User: The target is an AMP-binding protein from Vallitalea sp. AN17-2, possibly just one domain: MVNTIQDKLLEALKKYNSKTAAEYNEQKVTYEEIDNRSETIKNVLVAKEIPQKTPVGILLDNKVEMITAMIGILKAGGIFVPLDENYQNTRLQIMSECAELKYIITDKKSEERAEMILSQKEGIIIVAHNEDKQCDCEHISYDPKDP
The starting binder is a nanobody: QVQLVESGGGLVQAGGSLRLSCAASGNIYIMLDMGWYRQTPGSQRELVATIDLVTRRRAGNTNYVDSVKGRFTISGDNAKNTVYLQMSSLKPEDTAVYYCNLVAALPSSPGTYDYWGQGTQVTVSS

Predicted complex (target, then binder):
């Protein structure tokens, strides 16, 4: 029955709850922290009555935050649409139009870009992953997963 | 940790205007709602205005108590984590301590929490 990437990620989160799941810019993030943050994203989407199977874009440059958003969207019954921040805005706009996006999860520094991609101010959901951090950094490997 | 700092209160004559500001700081994961409440001595805090920070819909993302509709406007500046209350046509009945409220999620804890500022006095003289 259980056989999706979502299910495998959720099982790993439950199994390794207190263990370090990822390291990003000298930060360590436990599976418990990812689980808590993804649950928060789920609860926000549910509280705002975003319908099941709604496509939700993700415009984040932090891989840990991206995975967290993916899991949160899946927990809420949505469909995540990764928007690679390295693509040109025109390409991202086309992806948004093709996916019929009404919502994008992003961070504070990318808010205006997300508005441009959606061509509207509605539907931008800001997650603040640390106001004191300036991140120009590379990704962090997310070892225990993946297909 | 999370802190809210209000400013902009003071003494004003009836018919006048004031603009309140509230800046949120700290390690915040998601800001859900911000708003203004007011309180006079011996009374409970009264909602004045709220703004939905999550979806930021152009229409319907704000809510006002009836007594201030048309006179007060709430707005936000997401880049500064700041909400404003523009108060116009002030009446003596608007005299109160005004408190900023934030409903937010934190990075390391489940659920949402209410945070409150220390309050700023608004006094409207006849």
């Amino acid at each position: 029955m259980v056989n999706t990437i979502q299910d495998k990620l959720l099982e790993a989160l439950k199994k390794y709850n207190s263990k370090t799941a990822a390291e990003y810019n000298e930060q360590k993030v436990t599976y418990e922290e990812i689980d808590n943050r993804s649950e928060t994203i789920k609860n926000v989407l549910v509280a705002k009555e975003i319908p099941q199977k709604t496509p939700v874009g993700i415009l984040l440059d932090n891989k840990v935050e991206m995975i967290t958003a993916m899991i949160g969207i899946l927990k809420a019954g949505g469909i995540f649409v990764p928007l690679d921040e390295n693509y040109q805005n025109t390409r991202l706009q086309i992806m948004s139009e093709c996916a019929e996006l009404k919502y994008i999860i992003t961070d504070k520094k990318s808010e205006e870009r997300a508005e441009m991609i959606l061509s509207q101010k509605e539907g931008i959901i800001i997650v603040a992953h640390n106001e004191d951090k300036q991140c120009d950094c590379e990704h962090i490997s997310y070892d225990p997963k993946d297909p | 940790q999370v802190q809210l700092v209000e400013s902009g209160g003071g003494l004003v004559q009836a018919g006048g205007s004031l603009r309140l500001s509230c800046a949120a700081s700290g390690n915040i994961y998601i800001m859900l709602d911000m708003g203004w409440y007011r309180q006079t001595p011996g009374s409970q805090r009264e909602l004045v205005a709220t703004i939905d920070l999550v979806t930021r819909r152009r229409a319907g993302n704000t809510n006002y108590v009836d007594s201030v509709k048309g006179r007060f406007t709430i707005s936000g500046d997401n880049a500064k984590n700041t909400v404003y209350l523009q108060m116009s046509s002030l009446k003596p009945e608007d005299t109160a301590v005004y408190y900023c409220n934030l409903v937010a999620a934190l990075p390391s804890s489940p659920g949402t929490y209410d945070y409150w500022g220390q309050g700023t006095q608004v006094t409207v003289s006849s």
How does it sit?

Model: All structures and binding outcomes here are computed predictions, not measurements. Numbering is sequential along each chain, not an antibody scheme.

In the nanobody's CDR1 loop, Tyr29, Ile30 and Leu32 cover a target patch formed by helical Arg37, Thr40, Ile41 and Val44 and strand residue Val127. CDR2 surrounds the target's Lys48 and reaches its Glu111, Glu115 and Glu122. CDR3 touches target Arg37 through Pro107.

User: The first round mutates the nanobody's Asp52 to Asn and Arg57 to Tyr. What happens?

Model: The model rates it less likely to bind than the starting baseline. Asp52 forms a salt bridge with target Lys48, and Arg57 rests against target Glu122. The variant removes both charges and has no reliable pose, so neither mutation can be singled out.

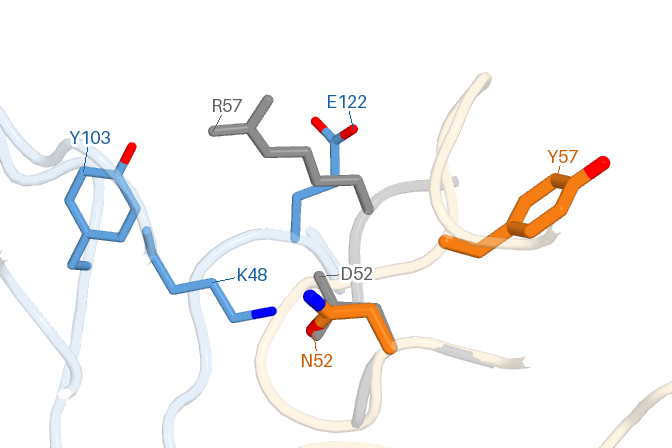
Asp52 to Asn and Arg57 to Tyr overlaid on the earlier pose near Lys48 and Glu122, with old side chains gray, new ones orange and target residues blue. Dashes in these pictures mark polar contacts in a single prediction; only those that persist from model to model count as bonds in the text.

User: What about Tyr29 to Val with Pro107 to Asn?

Model: Binding becomes less likely, by the model. Tyr29 lies against target Arg37, Thr40, Ile41 and Val127, hydrogen-bonds to Glu65 and pairs backbones with Ala128. Pro107 makes a backbone hydrogen bond to target Arg37. Valine covers much less surface than tyrosine, but the pose is uncertain and either mutation could be responsible.

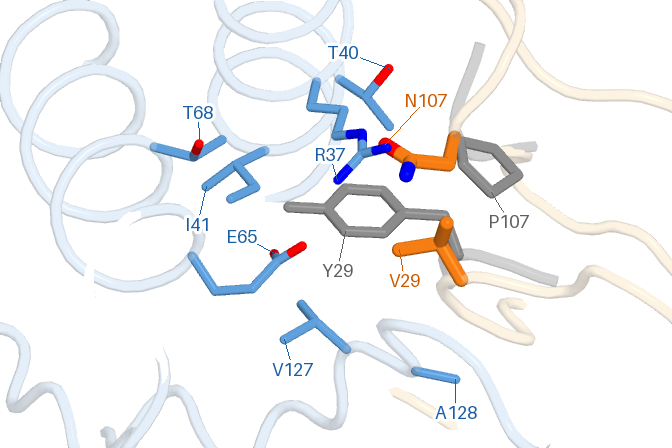
Tyr29 to Val and Pro107 to Asn overlaid on the earlier pose, near target Arg37, Ile41 and Glu65.

User: And Ile30 to Asn?

Model: It is predicted to be less likely to bind. Ile30 nestles against the target's Val44 and Val127. No dependable pose emerges, but a polar amide probably suits these greasy neighbors poorly.

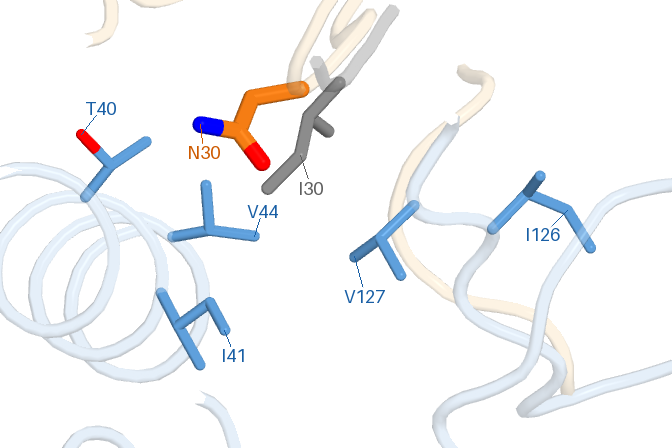
Ile30 to Asn overlaid on the earlier pose, beside target Val44 and Val127.

User: How does Tyr29 to Leu fare?

Model: The modelled chance of binding falls, and the placement is unresolved. Leucine is hydrophobic but lacks the broad ring and the hydroxyl available to target Glu65, suggesting that hydrophobicity alone is insufficient here.

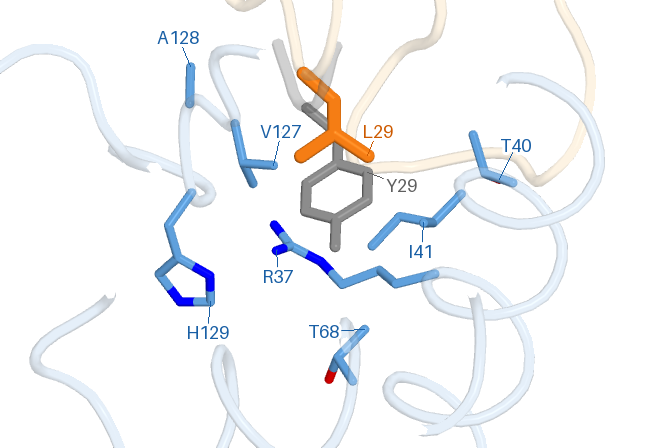
Tyr29 to Leu near target Arg37, Ile41 and Val127.

User: Suppose Tyr29 to Leu comes with Ser109 to Val?

Model: That pair is also less likely to bind, by the model, with no trustworthy pose. Ser109 in CDR3 only grazes target Thr40. Valine there does not rescue the leucine variant, and its own effect is unknown.

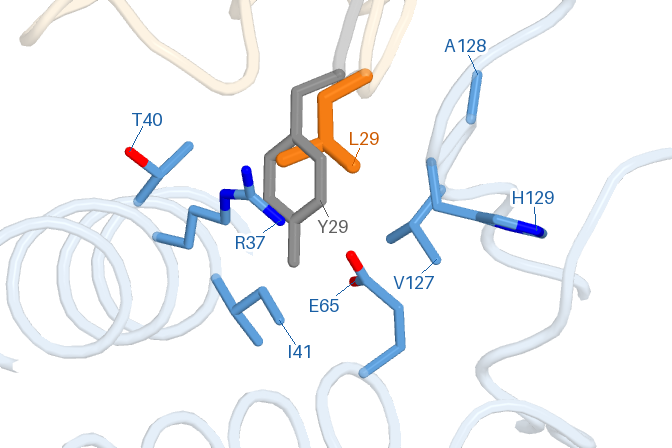
Tyr29 to Leu overlaid on the earlier pose, near target Thr40 and Glu65.

User: What does Arg56 to Ile do?

Model: It makes binding less likely in the prediction. Arg56 forms salt bridges with the target's helical Glu111 and Glu115. The variant cannot be placed confidently, but isoleucine plausibly leaves those acids without a partner.

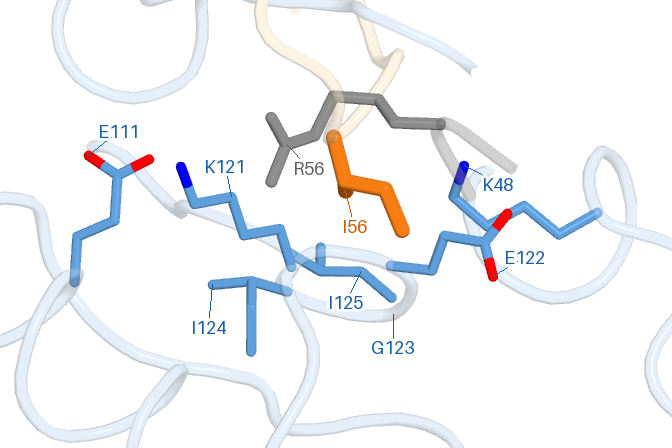
Arg56 to Ile near target Glu111 and Ile124.

User: And Val54 to Tyr?

Model: The model finds this less likely to bind than the baseline. Val54 fits among target Val44, Lys48 and Ile125, between helix and strand. A large ring may crowd that space, though there is no firm pose to confirm it.

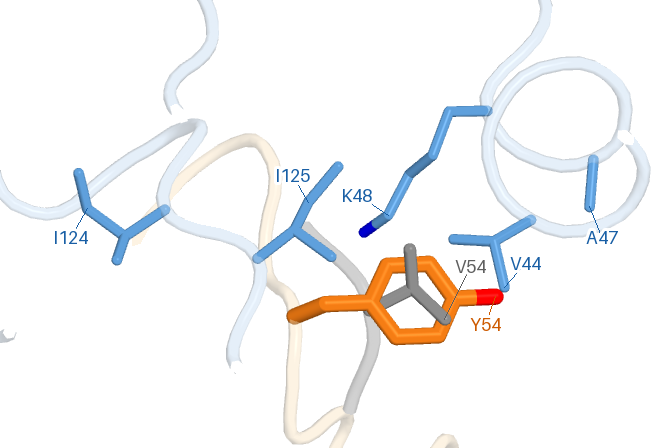
Val54 to Tyr among target Val44, Lys48 and Ile125.

User: What comes of Thr55 to Met?

Model: The design is far more likely to bind, by the model, and becomes the baseline. Threonine rests only on target Lys48, while methionine also reaches Tyr103, Gly123 and Ile125. Its long, flexible, nonpolar chain seems to bury surface that threonine cannot reach. The gain comes despite the nanobody's Arg56 losing its bridge to target Glu115.

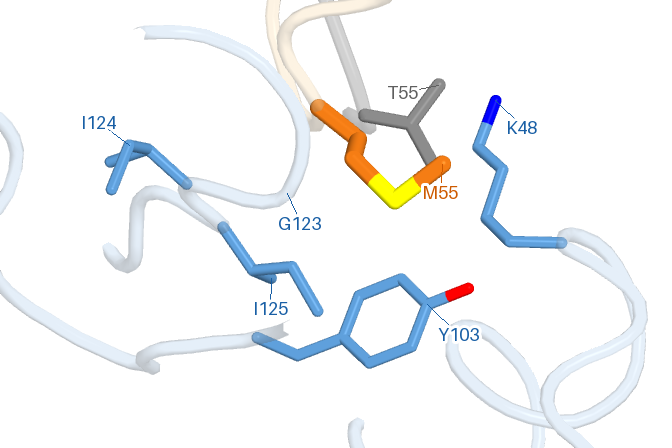
Thr55 to Met with target Lys48, Tyr103, Gly123 and Ile125.

User: With Met55 in place, what about Asp52 to Asn alone?

Model: Predicted binding becomes far less likely, and no clear pose remains. Asparagine has nearly the shape of aspartate but no charge, which points to the salt bridge with target Lys48 as an anchor.

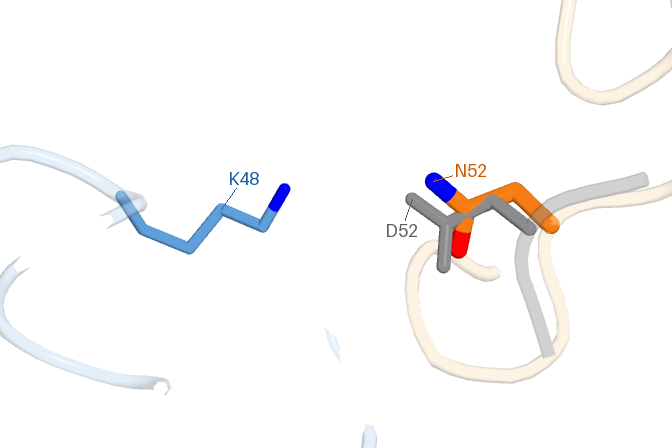
Asp52 to Asn beside target Lys48.

User: How about Val54 to Leu with Arg56 to His?

Model: By the model, this is much less likely to bind. In the baseline, Val54 touches target Val44 and pairs backbones with Ile126. Arg56 bridges to target Glu111 and pairs backbones with Gly123 and Ile124. The mutations might disturb this pairing along the strand, but without a settled pose their effects cannot be separated.

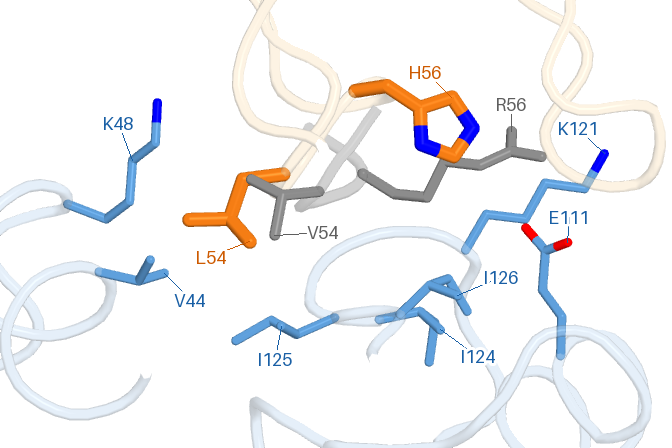
Val54 to Leu and Arg56 to His near target Val44, Glu111 and Ile126.

User: And Arg57 to Lys with Pro107 to Gly?

Model: The model judges it more likely to bind, so both join the baseline. Arg57 sits near the like charge of target Lys48, whereas Lys57 bridges to Glu115 and leans on Lys121. Position 107's backbone hydrogen bond moves from target Arg37 to Asn36.

Elsewhere, Ile30 gains target Thr40, Val54 loses target Val44, and Arg58 comes near target Lys48 and Glu122. Better charge pairing may help, but neither mutation is tested alone.

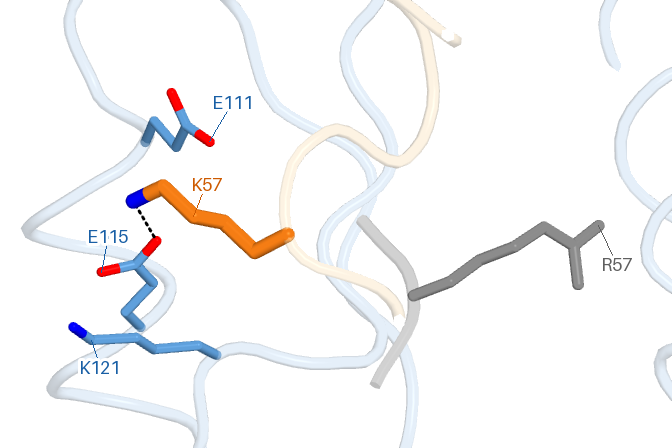
Arg57 to Lys near target Glu111, Glu115 and Lys121, with the old binder overlaid on the new pose.

User: What happens with Leu53 to Ile and Arg58 to Tyr?

Model: The predicted likelihood of binding drops sharply. Leu53 just brushes target Ile126, while Arg58 lies against target Glu122, close to Lys48's positive charge. Removing that repulsion might seem useful, so these contacts do not explain the loss, and the variant's pose is undetermined.

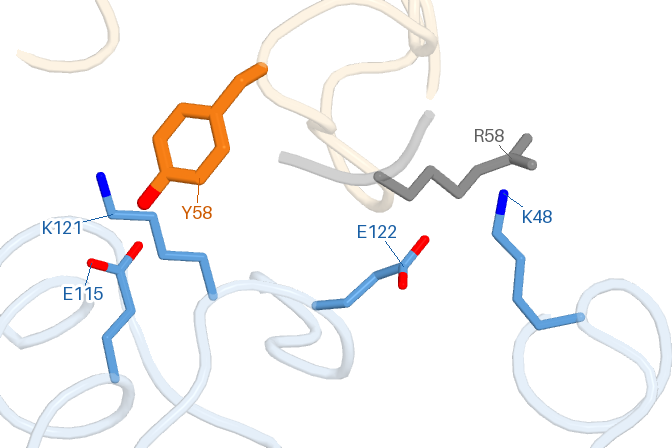
Arg58 to Tyr overlaid on the earlier pose, near target Lys48 and Glu122.

User: And Asn27 to Ser, in CDR1?

Model: It is less likely to bind, by the model. Asn27 rests on target Lys133, while serine only skims Glu131. The pose shifts: Ser108 gains a backbone hydrogen bond to target Asn36, but Tyr29 loses its pairing with target Ala128, and Ile30 leaves target Thr40 and Val127. Asn27 may help position the loop.

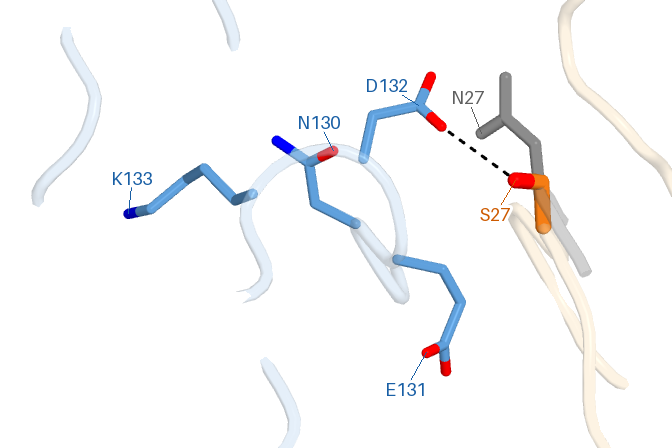
Asn27 to Ser near target Glu131 and Lys133.

User: What about Ile30 to Thr with Met55 to Leu?

Model: The model makes this far less likely to bind. Thr30 trades isoleucine's packing on target Thr40 and Val127 for glancing contacts. Leu55 keeps target Lys48, Gly123 and Ile125 but misses Tyr103. Tyr29 gains target Thr40 and Arg56 regains target Glu115, but Tyr29 loses target Ala128 and Lys57 loses target Glu115 and Lys121. Looser packing at either site could contribute.

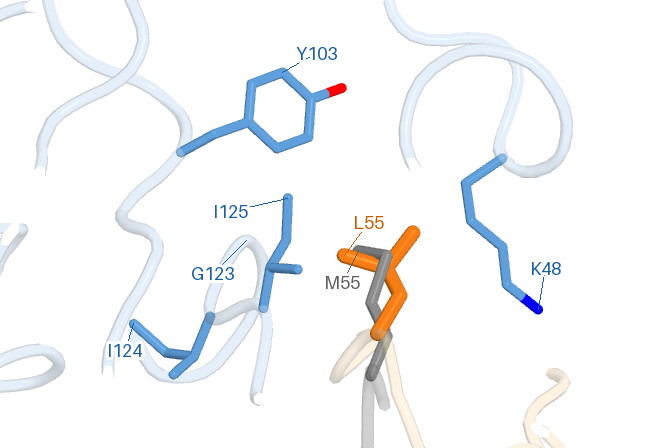
Met55 to Leu with target Lys48, Tyr103 and Ile125.

User: How does Arg56 to Pro turn out?

Model: Binding is more likely in the model, and this becomes the baseline. Arg56 by now hardly touches target Glu111, while proline packs against target Ile126. Arg58 leaves target Glu122 and hydrogen-bonds to the backbone of target Lys48.

The earlier isoleucine and histidine replaced an arginine that was making salt bridges. With Lys57 serving the acidic patch, that charge seems dispensable, and proline may also steady the loop.

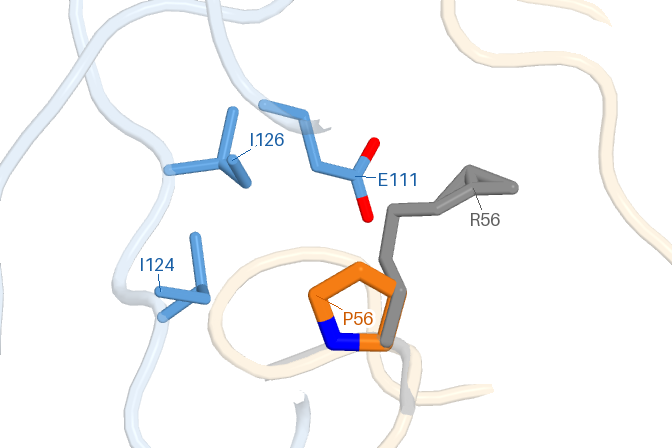
Arg56 to Pro near target Glu111 and Ile126.

User: And Val54 to Leu with Lys57 to Glu?

Model: The result is much less likely to bind, by the model. Lys57 bridges to target Glu111 and Glu115, whereas Glu57 holds no stable contact, plausibly repelled by those acids. Leu54 touches target Val44 and Ile125 but gives up valine's contact with Lys48 and backbone pairing with Ile126. Tyr29 gains target Val127 but loses its pairing with target His129, and Arg58 loses its bond to target Lys48. Either mutation could drive the decline.

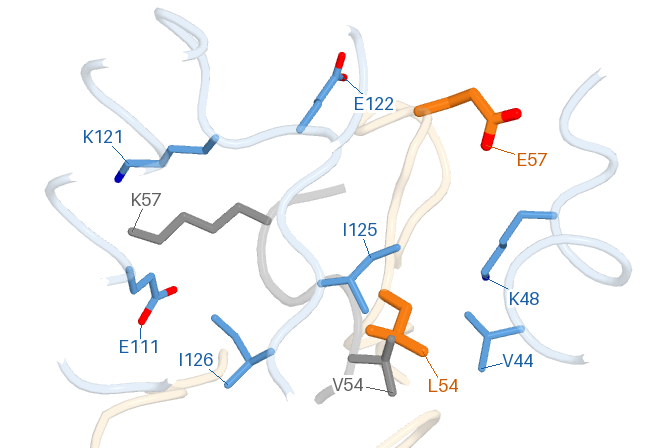
Val54 to Leu and Lys57 to Glu near target Val44, Glu111 and Ile126.

User: Which design is best overall, and what does this target want?

Model: The best carries Thr55 to Met, Arg56 to Pro, Arg57 to Lys and Pro107 to Gly. It has a confident predicted interface and is far more likely to bind than the start, by the model: QVQLVESGGGLVQAGGSLRLSCAASGNIYIMLDMGWYRQTPGSQRELVATIDLVMPKRAGNTNYVDSVKGRFTISGDNAKNTVYLQMSSLKPEDTAVYYCNLVAALGSSPGTYDYWGQGTQVTVSS

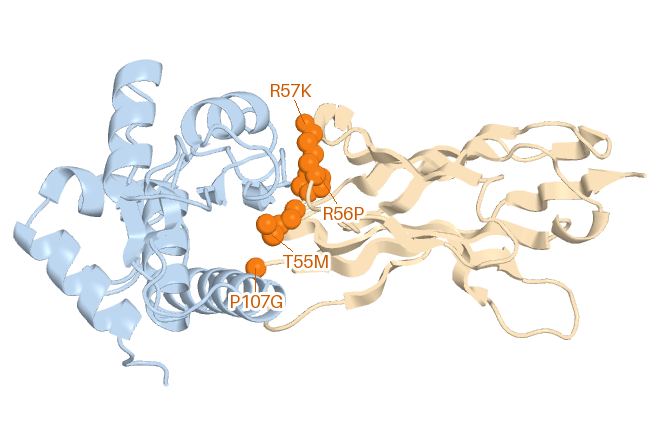
The whole final complex, target pale blue and nanobody pale orange, with side chains that differ from the start as orange spheres.

The predictions favor a CDR1 with tyrosine at 29, lying on target Arg37 and Ile41 and pairing backbones with Ala128 and His129. They also favor hydrophobic Ile30 on target Thr40 and Val127, with Asn27 retained.

In CDR2, they favor a negative charge at 52 for target Lys48, compact valine at 54 paired with the Ile126 backbone, and a long nonpolar chain at 55 reaching Tyr103 and Ile125. A positive residue should face target Glu111 and Glu115, and with Lys57 doing so, proline suits 56. In CDR3, Gly107 bonds to target Asn36, though its own benefit is unproven.

They argue against smaller aliphatic residues at 29, polar ones at 30, neutralizing 52 and enlarging 54. An acid at 57 also looks unfavorable, though it appears only alongside another mutation.